Antibody Variants Against a GNAT Family Acetyltransferase

The target, a GNAT family acetyltransferase: MIRKVSIKDAKYLRDITAEELGYDVTLEFMERQIKKLVVDEEKHFIIVYEKEEIGIPIGYVHAELYESIYSEPMFNVLGLAVTKHCQTSGVGRALMEALEEEAKRRNLIGIRLNSSEKRMNAHQFYEHIGYISDKKQKRFLKVF

The starting antibody Fv: VH: QITLKESGPTLVKPTQTLTLTCTVSGFSLTDFAVHWIRQPPGKALEWLGVILTNGKTKYNAAFMSRLTITKDNSKNQVVLTMNNMDPVDTATYYCARLLRVEDYGSYWGQGTLVTVSS VL: DIQMTQSPSSLSASVGDRVTITCKASQDVDIWLAWYQQKPGKAPKLLIYDATKRATGVPDRFSGSGYGTDFTFTISSLQPEDIATYFCQQLDNTPFTFGQGTKLEIK

Predicted starting complex, target first:
Amino acid sequence: MIRKVSIKDAKYLRDITAEELGYDVTLEFMERQIKKLVVDEEKHFIIVYEKEEIGIPIGYVHAELYESIYSEPMFNVLGLAVTKHCQTSGVGRALMEALEEEAKRRNLIGIRLNSSEKRMNAHQFYEHIGYISDKKQKRFLKVF
Amino acid sequence: QITLKESGPTLVKPTQTLTLTCTVSGFSLTDFAVHWIRQPPGKALEWLGVILTNGKTKYNAAFMSRLTITKDNSKNQVVLTMNNMDPVDTATYYCARLLRVEDYGSYWGQGTLVTVSS
Amino acid sequence: DIQMTQSPSSLSASVGDRVTITCKASQDVDIWLAWYQQKPGKAPKLLIYDATKRATGVPDRFSGSGYGTDFTFTISSLQPEDIATYFCQQLDNTPFTFGQGTKLEIK
């Protein structure tokens, strides 16, 4: 079952994010971020795939509203992760389909994302569900 | 305080229908699934089925032909109906709210022993 | 259905001993495994969820480990109040099957 994220999901989302995406943050950090981001429902859309018999999240997708002075609004996917056991069970597809339904409900023109060149399995997944890889970009970072 | 309590007959004759009621308190049936589990004397626990928050059910295939789980959200009641009872169905019957992210707890009723005999 | 095979079926140990119980699933159940304690005439009490995590209020002497098909439950220093039957349950897929139990007695 797919539903909106709750702050109580933080433990499972922290573990899924660390194991599948490699971002190892504390539970307290994850709780704080979920609490902060869910109040801005226009900017952030975070949904979980739940084991409905016991209410535990086994996957999530996080998208933000993406708009610039030269583009119509889209969703930008910030993270998609599914617990390893369930990666072949259609959970990732279901999460992306729910994201697409929300994009259509909001009259967004599409969904975009970046994926690291090293994430070959993710590239195959997105292409399989109808996404097109059209460019490569360099990421530049300056920390203060 | 979260509680679940099973009620119904403790003696049932073979071929009769068992009806058990689970009355819950401290949470809403619109928010949590409720499971039925039984334990024959001296034997392992057997999962029977679950009624989900939306009213859909999932049953153990071994019991599916004679098992029905229903609920009334406004009365805080979950009802187990089991047809064509047999002496091998003698067990303690539990209703339970299994693990949920909100409290990482498991809440079981005290159980009710149902004896099936002539 | 996922079969849960638990061993040993019974165990006798002294206060202070380390006790180990194993549970093997017939299919990969990931982390979706719970351990319960059941005393005579009582409902099961959750000790361990998600294979390794203690439920609220459960003493530190109880622990769980494992992933996939092979799971272990440990009491690091057995106490007199730990006399009970212990069960595993898989929560990966319905029916949510239980192990047959391990009866623990104190010498």

The site centres on the target's K51 to I56 loop, where acidic E52 and E53 adjoin hydrophobic I54 and I56. Around it lie helical residues K8, K11, Y12, D15 and E19, strand residues M1, R3, E50 and I58, and a loop carrying T83 and H85.

Numbering is sequential along each chain. Antibody residues are marked heavy or light, and unmarked residues belong to the target. All structures, and all verdicts on binding, are computed rather than measured. Each mutant is made from and compared with the incumbent, the best design so far, and only improvements carry forward.

1. Q: What's heavy Y104R likely to do to binding? A: Likely diminish it. The tyrosine, in CDR-H3, rests against K11 and Y12, whereas the mutant cannot be placed reliably. Arginine may fare poorly because it brings positive charge near K8 and K11.

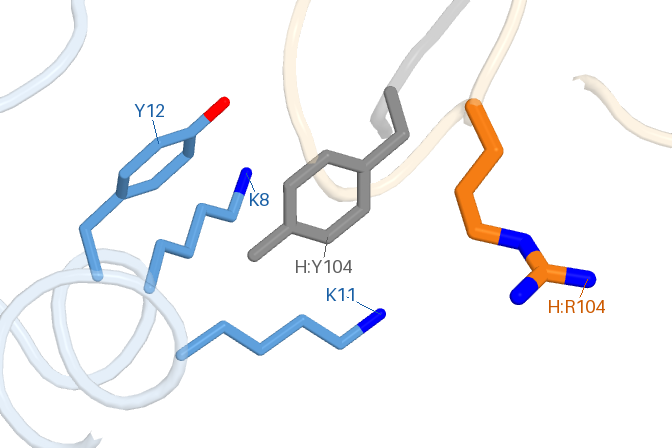
Heavy Y104R near target K8, K11 and Y12, with the old side chain gray, the new one orange and target residues blue. These views use one predicted model apiece and draw its polar contacts as dashes; only those that persist from model to model count as bonds in the text.

2. Q: Does heavy R100Q impair binding? A: No; predicted binding is about the same, and the incumbent stays. The CDR-H3 arginine lies against G55 but also near positively charged R3, while glutamine makes no lasting contact. Relief of repulsion may offset the lost packing, though contacts also shift elsewhere.

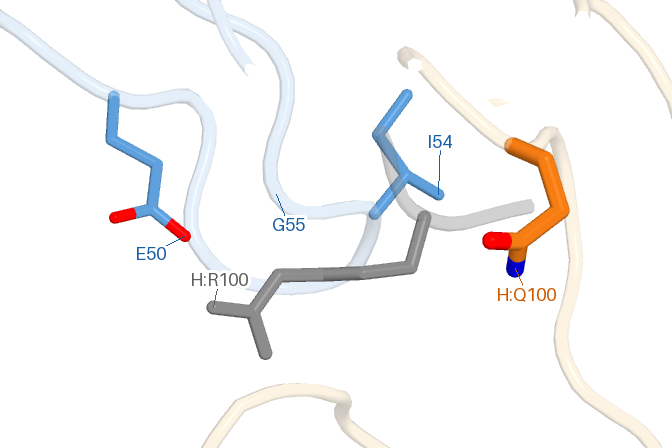
Heavy R100Q with target E50, I54 and G55.

3. Q: How should heavy H35D with light Y49W/L91I affect complex formation? A: It is predicted to be strongly disfavoured. In the incumbent, heavy H35 hydrogen-bonds to the E53 backbone, light Y49 grazes K11 and Y12, and light L91 meets I54 while its backbone bonds to K51. No trustworthy structure emerges for the mutant. Aspartate beside acidic E53 is a plausible liability, but no substitution can be singled out.

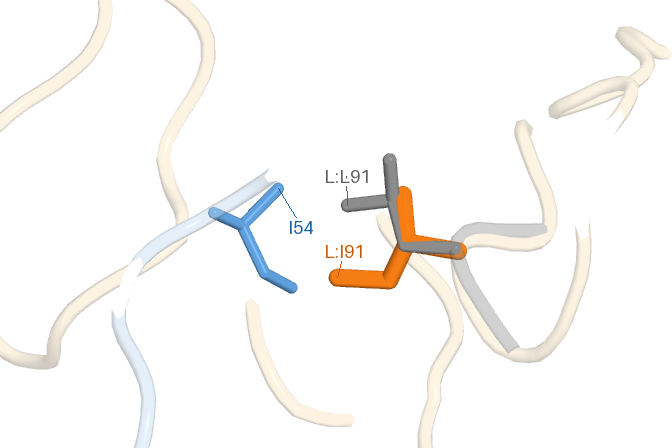
Light L91I by target I54, laid onto the earlier design's pose.

4. Q: What's light I31R likely to do to binding? A: Likely enhance it, making this mutant the incumbent. The CDR-L1 isoleucine has no stable partner, but the longer, positive arginine forms a salt bridge with E19. That pairing probably underlies the gain, perhaps helped by a new salt bridge between light D92 and K51.

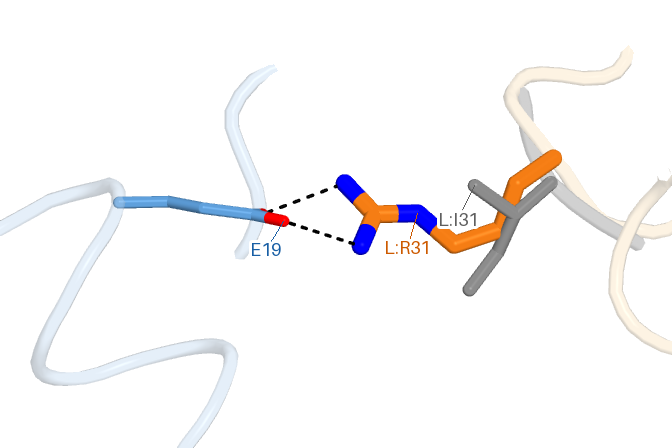
Light I31R with target E19.

5. Q: Does light Y49K impair binding? A: Yes, predicted binding is severely impaired. This framework tyrosine only brushes K11 and Y12, yet with lysine the complex has no dependable model. Repulsion from K11 is possible, although such faint contacts hardly explain so large a loss.

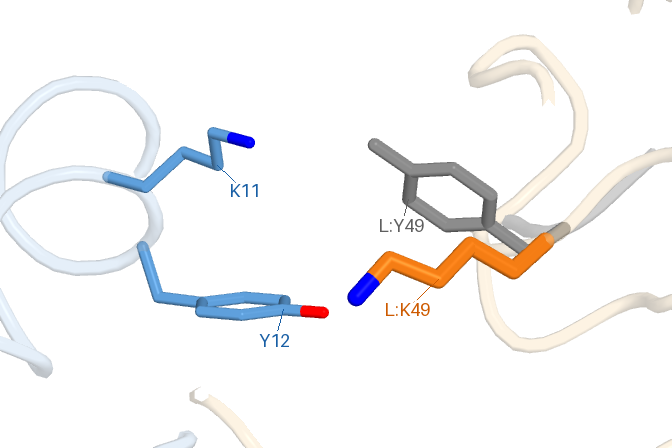
Light Y49K with target K11 and Y12.

6. Q: How should heavy T53K with light N93K affect complex formation? A: It is predicted to be favoured, and both substitutions carry forward. Neither original residue holds the target steadily. Heavy K53, in CDR-H2, now lies against M1 and forms a salt bridge with E50, despite nearby R3, while light K93 merely skims H85. The heavy substitution looks the likelier contributor, but it is not tested alone.

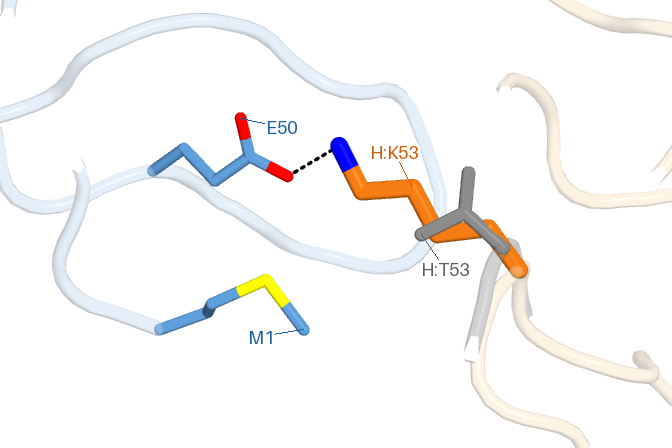
Heavy T53K with target M1 and E50.

7. Q: What's heavy K58L with light D30S/F96I likely to do to binding? A: Likely diminish it greatly. Heavy L58 still touches E53 but gives up the lysine's salt bridges to E52 and E53. Light I96 loses the phenylalanine's packing against E53, while light S30 retains contact with H85. A looser grip on the acidic loop is a reasonable explanation.

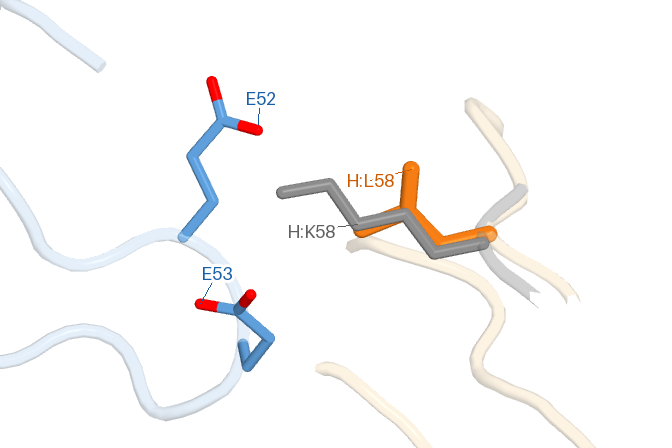
Heavy K58L with target E52 and E53.

8. Q: Does heavy Y104L impair binding? A: No; binding is expected to stay about level, so the tyrosine remains. Leucine loses the ring's contacts with K11 and Y12 at no evident cost. This suggests that arginine's trouble here comes from something beyond lost packing, perhaps its charge.

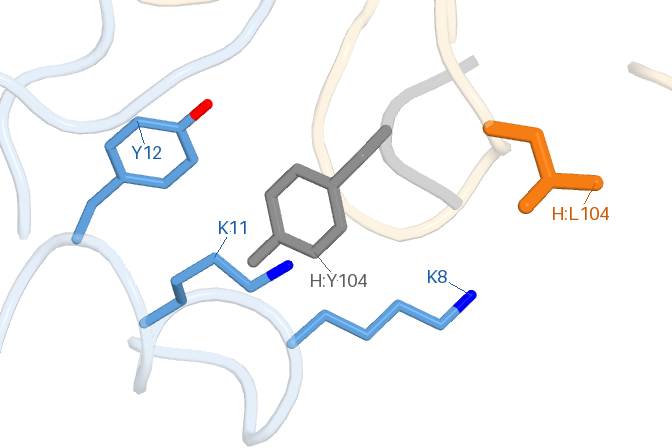
Heavy Y104L with target K8, K11 and Y12.

9. Q: How should light L91F affect complex formation? A: It is predicted to be essentially unaffected, and the incumbent stands. Both CDR-L3 residues sit against I54 and hydrogen-bond to K51 through their backbone. The larger ring apparently fits without adding anything useful.

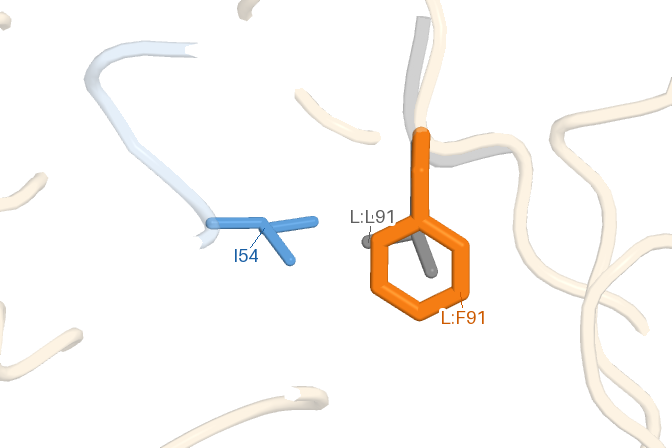
Light L91F with target I54.

10. Q: What's heavy Y104W with light V29N/F96H likely to do to binding? A: Likely diminish it. Heavy W104 preserves contact with K11 and Y12, and light N29, like the valine, hardly reaches H85. Light H96 only grazes E53, where phenylalanine fits closely. That loss may outweigh new bonds from light D28 to H85 and light D92 to K51, but the substitutions' effects cannot be separated.

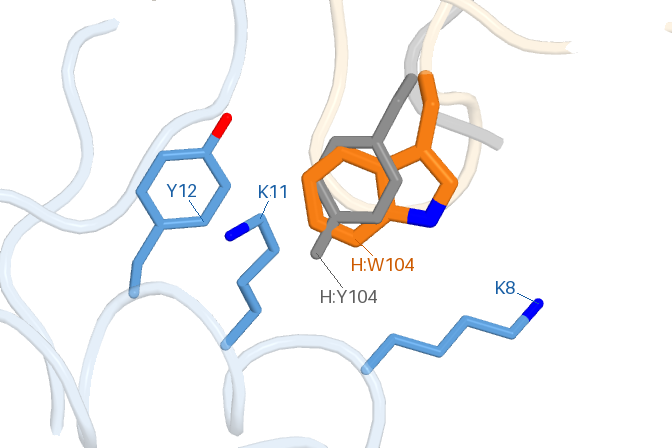
Heavy Y104W with target K8, K11 and Y12.

11. Q: Does heavy Y104M with light D28Y/W32L impair binding? A: No; modelled binding is roughly unchanged, and the incumbent is retained. Heavy M104 keeps contact with K11 but not Y12, and light Y28 meets H85 as the aspartate does. Light L32 touches K51 in place of the tryptophan's I56 and I58. Elsewhere, heavy K58 loses its E52 salt bridge and light L91 its K51 bond, while light F96 gains contact with K51. These changes may balance out.

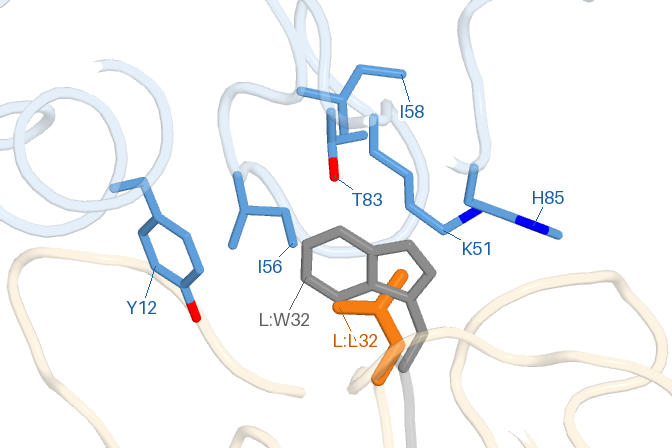
Light W32L with target Y12, K51, I56, I58, T83 and H85.

12. Q: How should light K53S affect complex formation? A: It is predicted to be favoured, giving a new incumbent. The CDR-L2 lysine's salt bridge with D15 disappears, and serine scarcely reaches K11. However, light D50 now pairs with K11, heavy Y104 hydrogen-bonds to the K8 backbone, and light W32 meets Y12. A small, neutral side chain may let its neighbours settle better against this lysine-bearing helix.

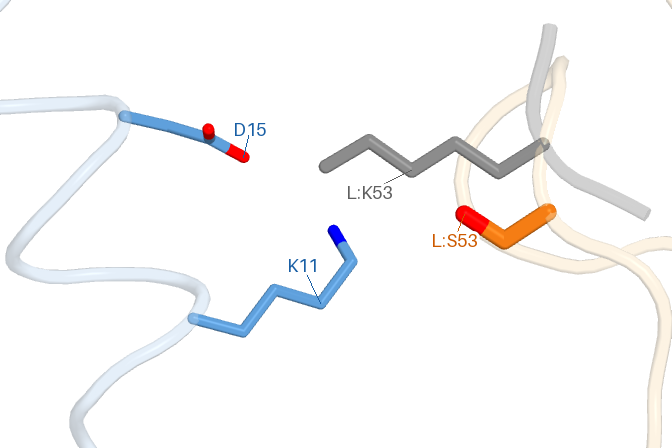
Light K53S with target K11 and D15.

13. Q: What's heavy K58H/R100S with light D30Y likely to do to binding? A: Likely enhance it, and all three are kept. Light Y30 retains contact with H85 and adds hydrogen bonds to E19 and T83. Heavy H58 trades the lysine's salt bridges for a hydrogen bond to E52. Heavy S100 sheds both the arginine's E50 salt bridge and its proximity to R3. Alongside, heavy L99 and V101 gain backbone hydrogen bonds with G55, and heavy E102 pairs with K8. A better-seated CDR-H3 and the tyrosine's reach may both contribute.

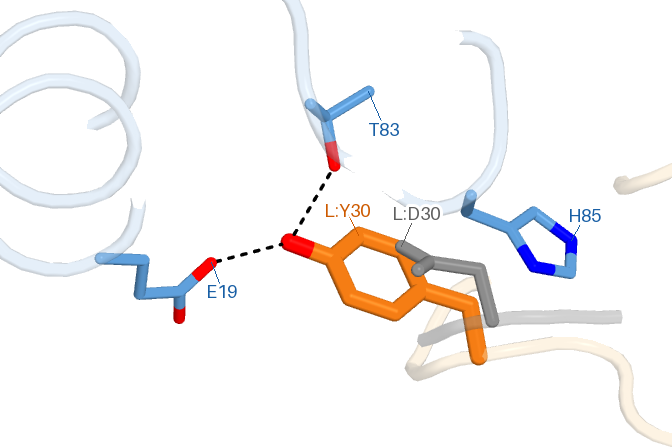
Light D30Y with target E19, T83 and H85.

14. Q: Does heavy K53S/N54D/L99Q impair binding? A: Yes, binding is predicted to be impaired. Heavy S53 loses the E50 salt bridge and most contact with M1, and heavy D54 lets go of M1. Heavy Q99 hydrogen-bonds to Y12 but forfeits the leucine's packing against I56 and backbone bond with G55. The new polar contact seemingly cannot repay these combined losses.

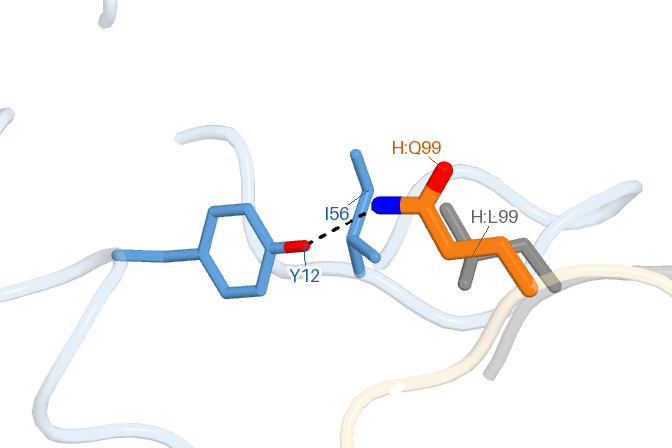
Heavy L99Q with target Y12 and I56.

The best design is mutant 13, carrying heavy T53K/K58H/R100S and light D30Y/I31R/K53S/N93K. Its interface is confidently modelled, and it is predicted to bind far better than the start.

Its sequence: VH: QITLKESGPTLVKPTQTLTLTCTVSGFSLTDFAVHWIRQPPGKALEWLGVILKNGKTHYNAAFMSRLTITKDNSKNQVVLTMNNMDPVDTATYYCARLLSVEDYGSYWGQGTLVTVSS VL: DIQMTQSPSSLSASVGDRVTITCKASQDVYRWLAWYQQKPGKAPKLLIYDATSRATGVPDRFSGSGYGTDFTFTISSLQPEDIATYFCQQLDKTPFTFGQGTKLEIK

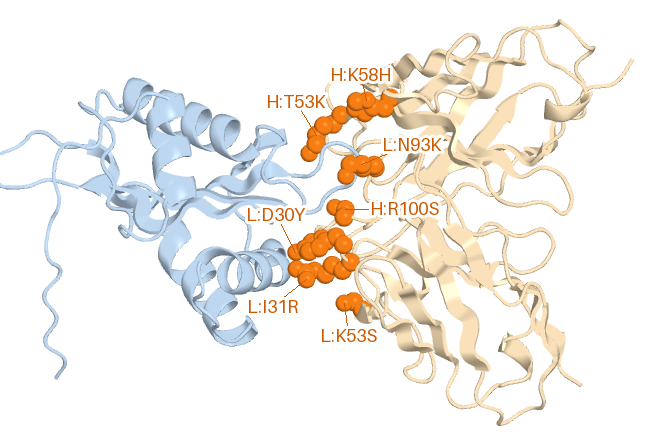
The whole final complex, with the target pale blue, the binder pale orange and side chains that differ from the start as orange spheres.

The predictions favour a binder that holds the target's central loop with hydrophobic side chains: heavy L99 and V101 and light W32 against I56, and leucine or phenylalanine at light 91 against I54. Backbone bonds to G55 and K51 reinforce these. The acidic E52 and E53 suit hydrogen-bond donors at heavy 35 and 58, with phenylalanine at light 96. At the edges, the models favour arginine at light 31 for D15 and E19, and a small neutral residue at light 53. Lysine at heavy 53 for E50, serine at heavy 100 and tyrosine at light 30 for E19 and T83 are supported only in combinations.

The predictions argue against positive charge near K11, at heavy 104 or light 49 and 53, although heavy 104 tolerates leucine. Less certainly, since the evidence comes from combined substitutions, they disfavour an acid at heavy 35, leucine at heavy 58, a polar residue at heavy 99 and the loss of light F96.